# Nanobody design against a GIY-YIG domain-containing protein

The target is a GIY-YIG domain-containing protein from Pseudomonadota.

Target sequence: MSFFQHVVYKITFPNGKIYVGMDIGNPGHSIRYFGSWDRDLVSRDFTREQLADFTLRKQILFESNDKAEIARMESHFIRELRSNEPAIGYNQTHRGQPIPEPKDQ

Starting nanobody: QVQLQESGGGLVQAGSSLRLACAATGSTSSIYIMGWYRQAPGKQRGMVAIISKRGNIDYADSVKGRFTISRDNAKNTVYLQMNSLKPEDTATYYCHALDIDLDAPTSPSRHYWGQGTQVTVSS

In silico complex, binder last:
């Protein structure tokens, strides 16, 4: 069995909002990594009782062994899924900007 | 649910062109991103090109300027025009679809894969 390499993932919260993140850890790191989303931003949308029984869904959107490709794809998915819009997700509003293409020089 | 059927592969000489097509059938309304991946024997599957329903495109660095992805939303079909083919492009090419439903937030996102079409580029 081969572990996932680097990944771009989506977290879906119980209120339907999402977070898109990347995990550039060693192979297999993504099994237990559920992102570094903003705790305060997320917790204000839930009661203490909801947080005490808190289910997150993580889905892998993209896998690659190339860290630059992962960074581009994270930005791509943030933009496509609009997870940087407060009504839709928990990504910071400045995320999702296109990564400049590499130059030959 | 969703079935993907690739076509257009074959054996060609270096410098030649091929055009791959992938038709999606079934429950296709929430397919948001379609694309092409490739895998050579003994290697991991890698992204070649993706295109979203909104027309946003990304390419692997190794194919930029040579390959062009396009999408016909009416036919639920994605195409990959492969120009200036090189022996290192030899691989099985897989169509991929990513089903994401933003209006049903607890629904799973699903990955669908075609059976693959072989592209072989001889020197």
């Amino acid at each position: 069995m081969s572990f996932f390499q680097h990944v771009v993932y989506k977290i879906t919260f119980p209120n339907g909002k999402i977070y898109v993140g990347m995990d550039i850890g060693n192979p297999g790191h993504s099994i237990r990594y559920f992102g570094s989303w903003d705790r305060d931003l997320v917790s204000r949308d839930f009661t203490r009782e909801q947080l005490a029984d808190f289910t997150l869904r993580k889905q892998i959107l993209f896998e690659s062994n190339d860290k630059a490709e992962i960074a581009r794809m994270e930005s791509h998915f943030i933009r496509e899924l609009r997870s940087n819009e407060p009504a839709i997700g928990y990504n910071q509003t400045h995320r999702g900007q296109p990564i400049p293409e590499p130059k030959d020089q | 649910q969703v079935q993907l059927q690739e076509s257009g592969g074959g054996l060609v000489q270096a410098g030649s062109s091929l055009r791959l097509a992938c038709a999606a059938t079934g429950s296709t309304s929430s397919i948001y991103i379609m694309g092409w991946y490739r895998q050579a024997p003994g290697k991991q599957r890698g992204m070649v090109a993706i295109i979203s329903k909104r027309g946003n495109i990304d390419y692997a660095d190794s194919v930029k300027g040579r390959f062009t992805i396009s999408r016909d939303n009416a036919k639920n079909t994605v195409y990959l025009q492969m120009n200036s083919l090189k022996p290192e492009d030899t691989a099985t090419y897989y169509c991929h679809a990513l089903d994401i439903d933003l209006d049903a937030p607890t629904s799973p996102s699903r990955h669908y894969w075609g059976q693959g079409t072989q592209v072989t580029v001889s020197s």

All structures here, and all gains, losses and ties, are computed rather than measured.

## The target helix and neighbouring strands

The first mutant changes N to Y at position 56, in the binder's CDR2 (numbering is sequential along each chain). The starting nanobody has no reliable pose, so N56 has no assignable contacts. The modelled interface improves greatly, and this becomes the working design. Y56 rests on M73 and H76 in a target helix, where its broad ring probably covers more surface than asparagine can.

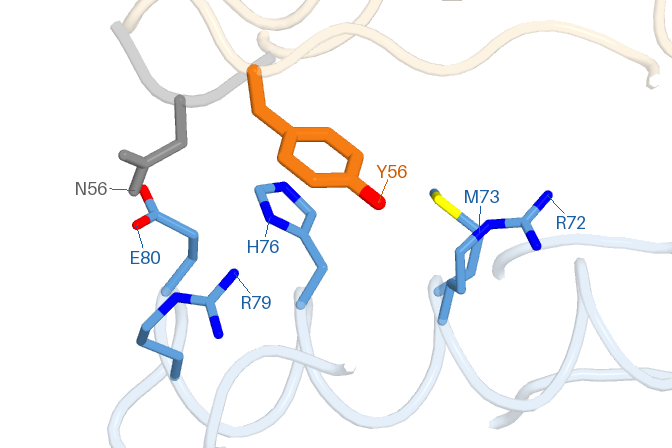
N to Y at position 56 near target M73 and H76, with the old side chain gray, the new one orange and target residues blue. These views use one predicted model apiece and draw its polar contacts as dashes; the discussion ignores those that don't recur across predictions.

In CDR3, the next mutant combines I to M at position 100 with H to I at position 111. I100 touches target L81, while H111 lies against target L61 and hydrogen-bonds to the I60 backbone. The modelled interface improves, and both changes join the working design. M100 reaches target L61, F77 and L81, and I111 packs against I60 and L61. The binder framework also gains hydrogen bonds, from Y37 to the target E63 backbone and from Q44 and the R45 backbone to target Q5. Fuller hydrophobic packing may explain the gain, though neither change is isolated.

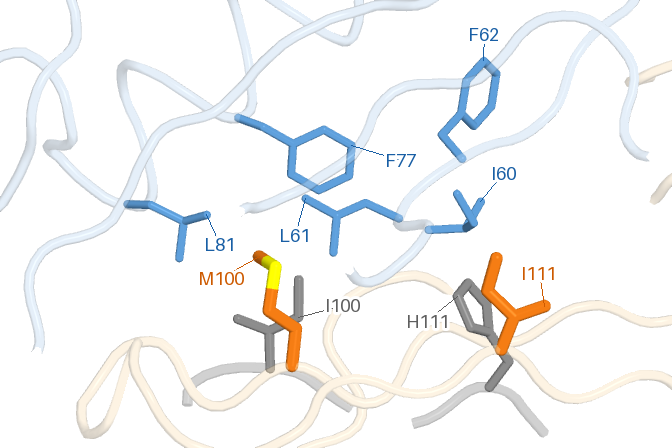
I to M at position 100 and H to I at position 111, with target I60, L61, F77 and L81.

Y to R at position 32, in CDR1, comes with L to F at position 98 and L to V at position 102, in CDR3. Y32 lies across target H76, F77 and E80, hydrogen-bonding to H76 and E80. L98 touches target L61 and F77, and L102 touches E80. The modelled interface deteriorates sharply. No dependable pose remains to show why.

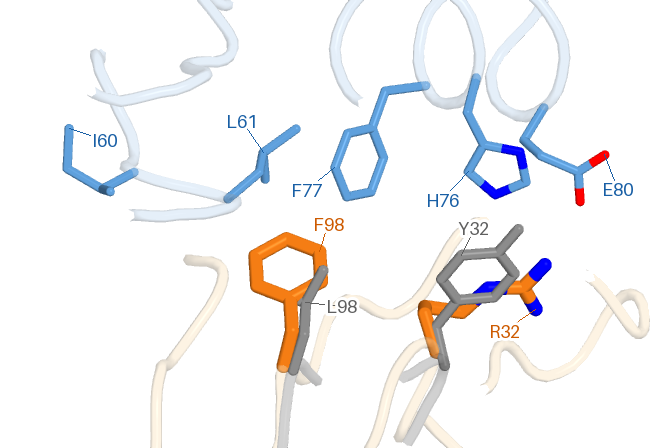
Y to R at position 32 and L to F at position 98, overlaid on the earlier pose near target L61, H76, F77 and E80.

Another CDR3 mutant has S to M at position 107 and S to V at position 109. The S107 backbone and S109 hydrogen-bond to target K10, and the S109 backbone to Q59. The modelled interface holds about steady, and the serines stay. M107 only grazes the target, V109 packs against target Q59 and L61, and binder Y32 and I111 each lose some packing. The valine's contacts may offset the losses.

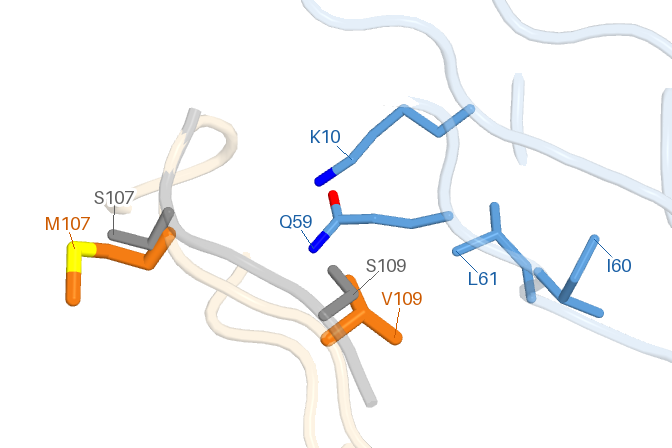
S to M at position 107 and S to V at position 109, with target K10, Q59 and L61.

## Around target M73, H76 and E80

Y to D at position 32 is joined by two reversions, Y to N at position 56 and I to H at position 111. Y32 contacts target H76, F77 and E80, Y56 covers M73 and H76, and I111 covers I60 and L61. A large deterioration of the modelled interface follows. The binder cannot be placed reliably, plausibly because three packing residues go at once.

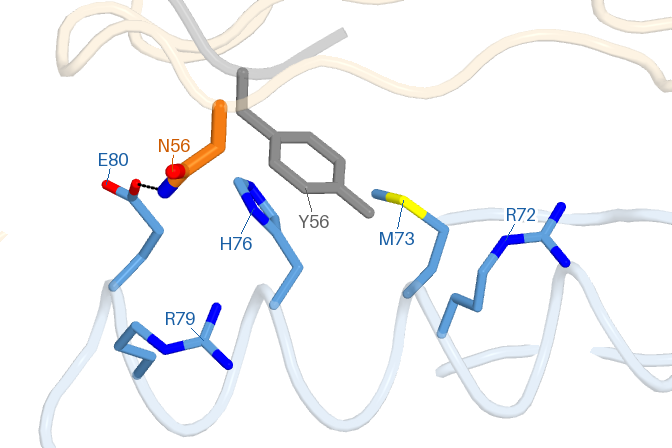
Y to N at position 56, with target M73 and H76.

The same positions, with the same contacts, next take Y to F at position 32, Y to F at position 56 and I to N at position 111. The modelled interface deteriorates greatly. Both rings keep their packing, but F32 cannot hydrogen-bond to target H76 and E80, N111 scarcely reaches the target, and the framework's bonds to target Q5 and E63 disappear. The missing hydroxyls, the lost isoleucine or both could be responsible.

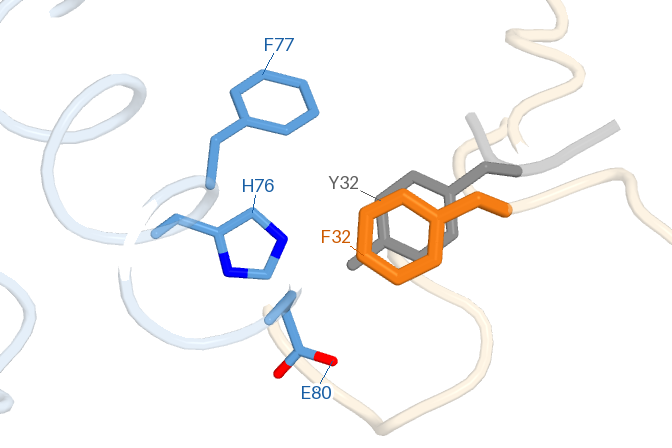
Y to F at position 32, with target H76, F77 and E80.

Y to G at position 32 is paired with S to L at position 52, in CDR2. Y32 spans target H76, F77 and E80, whereas S52 just brushes H76. Here the modelled interface deteriorates severely. G32 has no stable contact, and L52's new packing against target E80 apparently cannot replace the ring.

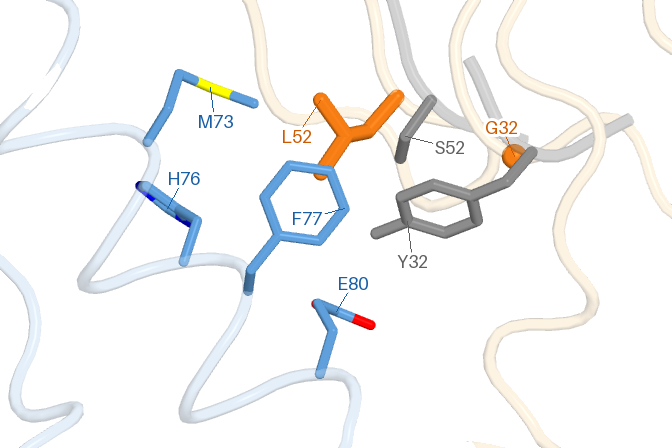
Y to G at position 32 and S to L at position 52, with target H76, F77 and E80.

The next mutant carries Y to N at position 56 and P to L at position 108, in CDR3. Y56 sits on target M73 and H76, and P108 skims R57 and Q59. The modelled interface deteriorates. Although L108 packs against target R57, N56 retains only H76, suggesting that covering M73 helps.

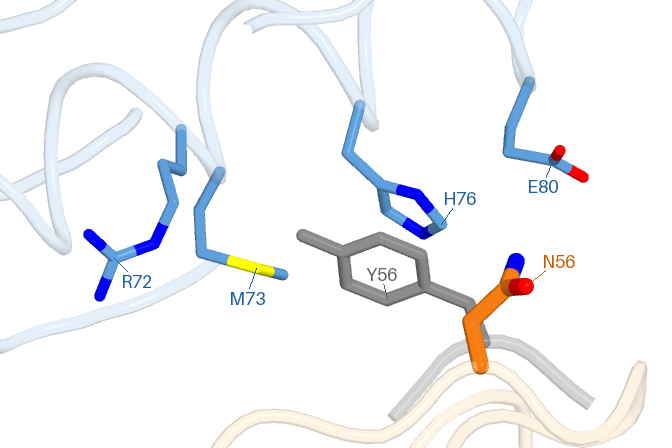
Y to N at position 56, beside target R72, M73 and H76.

I to T at position 50 and D to Y at position 58, both in CDR2, accompany L to G at position 102. I50 touches target M73, D58 forms a salt bridge with R72, and L102 touches E80. The modelled interface deteriorates steeply, leaving no trustworthy pose. Losing a charge pair along with hydrophobic bulk is a possible cause.

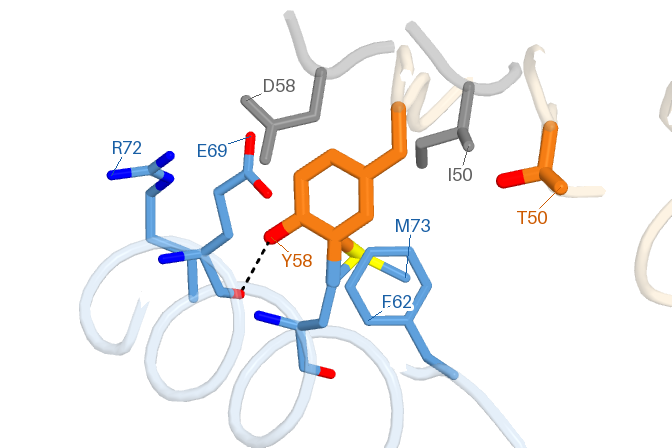
D to Y at position 58 and I to T at position 50, with target F62, R72 and M73.

Y to N at position 32 comes with T to P at position 106, in CDR3. Y32 engages target H76, F77 and E80, and T106 rests on T12 and G16. The result is a large deterioration of the modelled interface. N32 merely grazes target F77 and P106 keeps only T12, while binder Y56 loses target M73 and binder P105 loses its backbone bond to target K10. Asparagine seems too small to replace tyrosine, and proline may also distort CDR3.

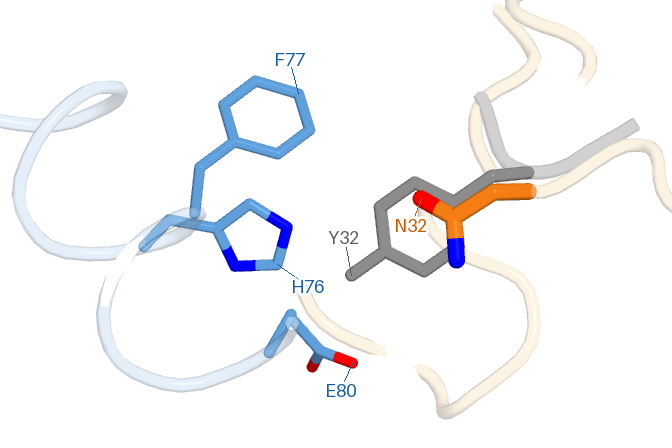
Y to N at position 32, with target H76, F77 and E80.

## The target strand at Q59 to L61

A single change, S to R at position 109, replaces the serine bonded to target K10 and Q59. The modelled interface deteriorates greatly. R109 instead packs against target I60 and L61 and bonds to the I60 backbone, while binder L98 loses L61. Since valine is tolerated here, the likely problem is arginine's length or its positive charge near target K10, more than the lost hydroxyl.

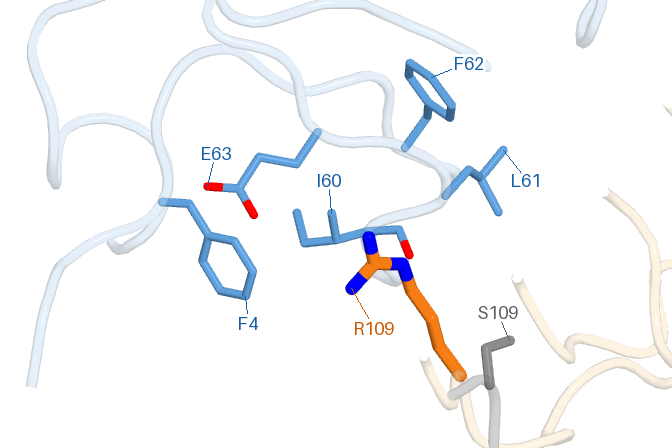
S to R at position 109 near target I60 and L61, with the old binder overlaid on the new pose.

S to K at position 109 is then combined with M to I at position 100. S109 bonds to target K10 and Q59, and M100 spans L61, F77 and L81. Deterioration of the modelled interface is severe, and no reliable pose emerges. This fits a poor tolerance for long cations at 109, though the reversion may contribute.

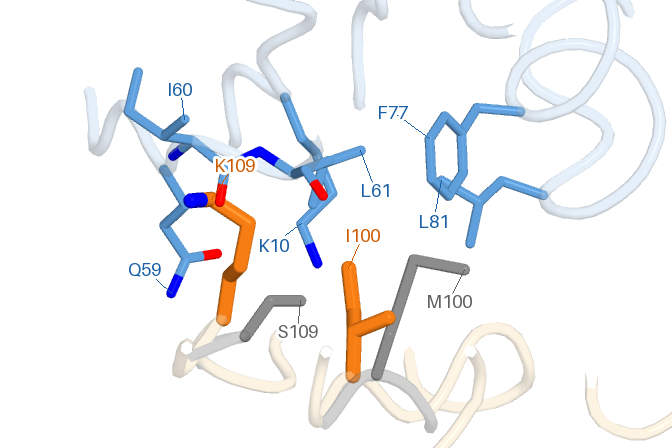
S to K at position 109 and M to I at position 100, overlaid on the earlier pose near target K10, L61, F77 and L81.

## Target R72, E80 and the surrounding surface

D to E at position 58 lengthens the acid paired with target R72. The modelled interface is essentially unchanged, and the working design keeps D58. E58 preserves the salt bridge and adds packing on R72, and binder I50 reaches target F62. Approaching the like charge of target E101 may cancel these gains.

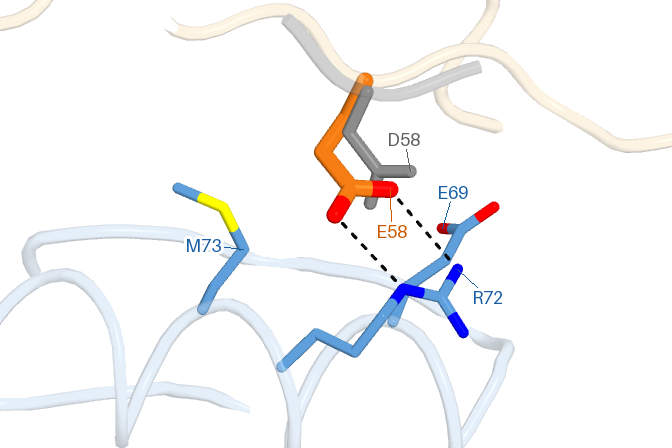
D to E at position 58, with target E69, R72 and M73.

Another mutant has Y to S at position 32, R to K at position 54 in CDR2, and L to R at position 98. Y32 contacts target H76, F77 and E80, R54 forms a salt bridge with E80, and L98 touches L61 and F77. The modelled interface deteriorates sharply, and the pose becomes uncertain. Removing the ring and putting charge against a hydrophobic patch are both plausible causes.

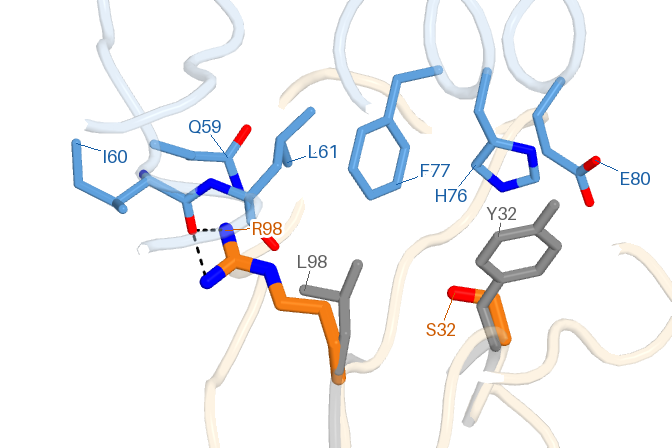
L to R at position 98 and Y to S at position 32, with target L61, H76, F77 and E80.

Y to H at position 56 and L to N at position 102 replace the ring on target M73 and H76 and the leucine on E80. With this pair the modelled interface deteriorates. H56 keeps only target H76, N102 hydrogen-bonds to E80, and nearby CDR3 contacts shift. Reduced coverage of M73 may again matter, but the changes cannot be separated.

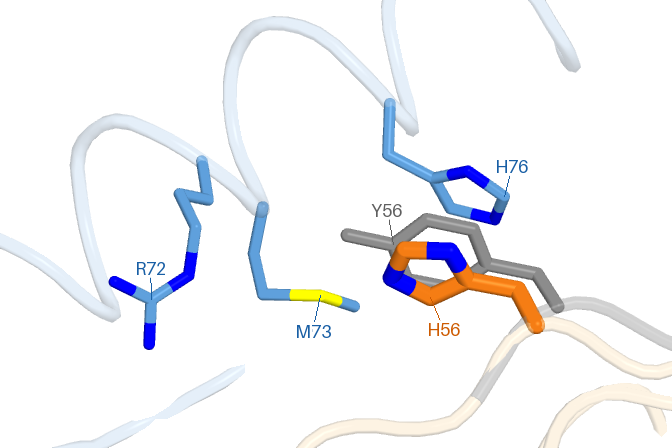
Y to H at position 56, with target R72, M73 and H76.

D to E at position 58 returns alongside L to A at position 98 and S to N at position 109. D58 pairs with target R72, L98 touches L61 and F77, and S109 bonds to K10 and Q59. The modelled interface deteriorates greatly. Bonds to target R72 and K10 survive, but A98 hardly reaches L61, binder M100 and I111 lose it too, and binder I33 loses target F77. The hydrophobic centre appears to loosen.

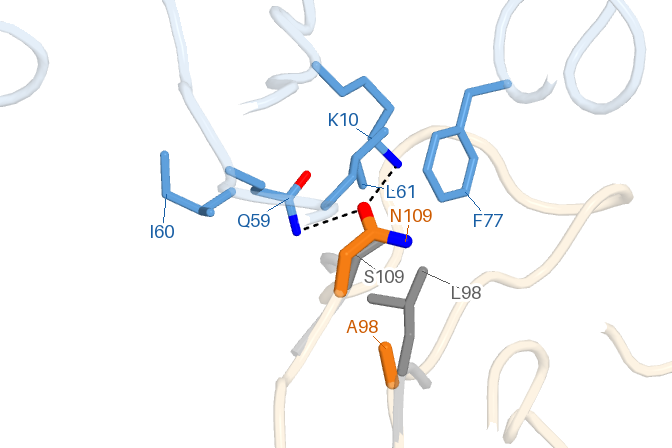
S to N at position 109 and L to A at position 98, with target K10, L61 and F77.

Y to T at position 59 alters a CDR2 residue that only brushes target R72. The modelled interface stays about level, and the change is not kept. T59 makes no lasting contact, so this position probably contributes little.

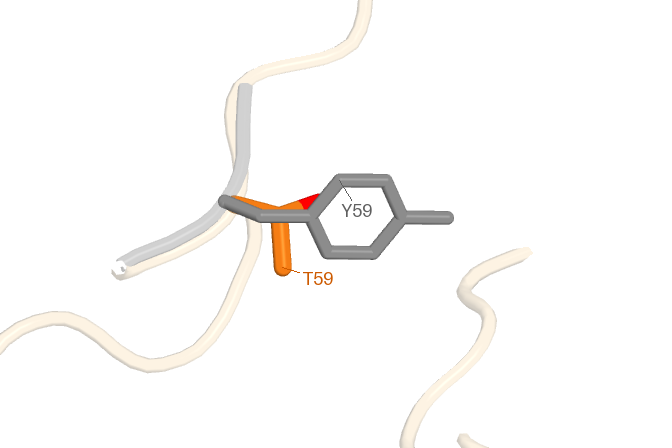
Y to T at position 59, with no target residue near enough to draw.

Y to R at position 32 is next paired with S to N at position 52. Y32 covers target H76, F77 and E80, and S52 lightly touches H76. The modelled interface deteriorates severely, with no dependable pose. Every mutant lacking Y32 fares similarly, which implicates its loss, although it is never changed alone.

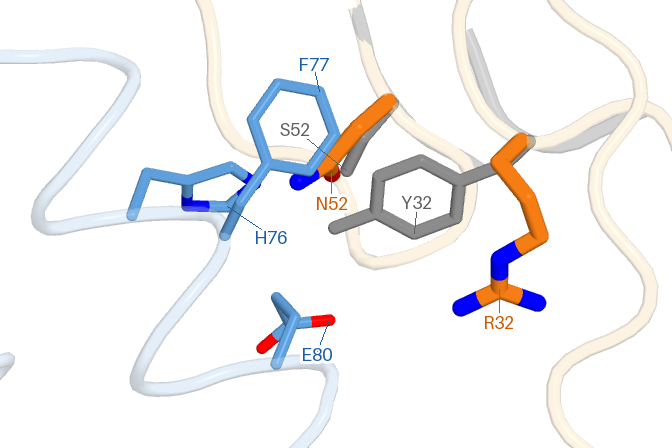
Y to R at position 32 and S to N at position 52, overlaid on the earlier pose near target H76, F77 and E80.

D to E at position 58 is also combined with L to I at position 102 and T to N at position 106. D58 pairs with target R72, L102 touches E80, and T106 rests on T12 and G16. The modelled interface improves, and all three changes are kept. N106 hydrogen-bonds to the target G16 backbone, I102 makes only glancing contact, and binder P105 settles onto target L81 and I88. E58 behaves as it does alone, where it is neutral, so the gain probably involves the CDR3 changes.

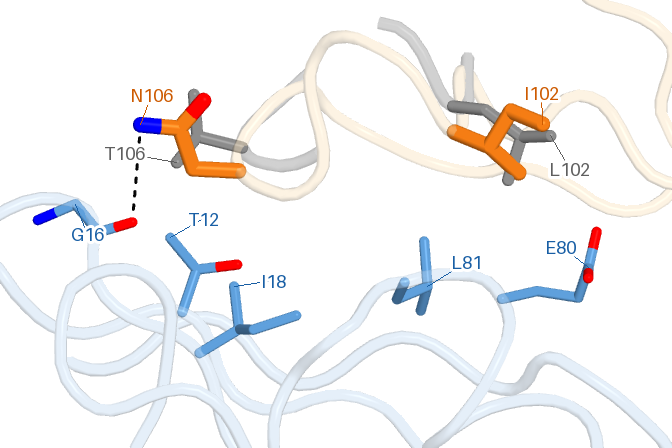
T to N at position 106 and L to I at position 102, with target T12, G16, E80 and L81.

## The whole interface

That mutant is the best design overall, with a confidently modelled interface that is greatly improved over the start. It carries Y56, E58, M100, I102, N106 and I111.

Final sequence: QVQLQESGGGLVQAGSSLRLACAATGSTSSIYIMGWYRQAPGKQRGMVAIISKRGYIEYADSVKGRFTISRDNAKNTVYLQMNSLKPEDTATYYCHALDMDIDAPNSPSRIYWGQGTQVTVSS

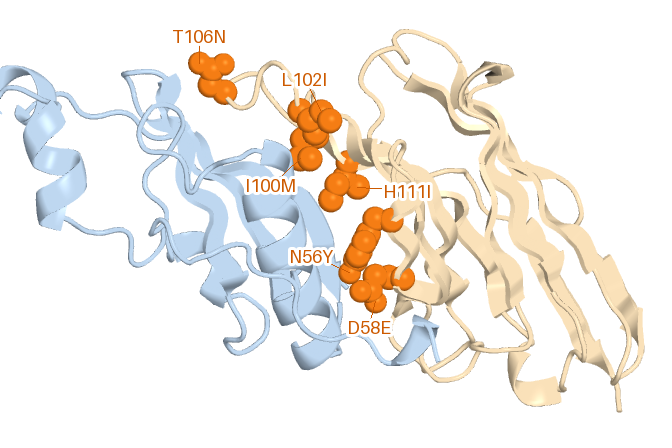
The final complex, with the target pale blue, the binder pale orange and side chains that differ from the start as orange spheres.

The predictions favor sizeable aliphatic side chains over target I60, L61, F77 and L81, supplied by binder L98, M100 and I111. Along the helix, they favor tyrosine at 32, offering a ring and a hydroxyl to target H76 and E80, and tyrosine at 56, which in the final model packs against H76 while binder I50 covers M73. Around this centre, an acid at 58 pairs with target R72, binder R54 pairs with target E80, and CDR3 residues 105 to 109 hydrogen-bond to target K10, G16 and Q59, largely through backbone atoms.

The clearest thing to avoid is a long, positively charged side chain at 109. On the less direct evidence of combined changes, the predictions also disfavor replacing Y32, placing a smaller polar residue at 56, and making 98 small or charged.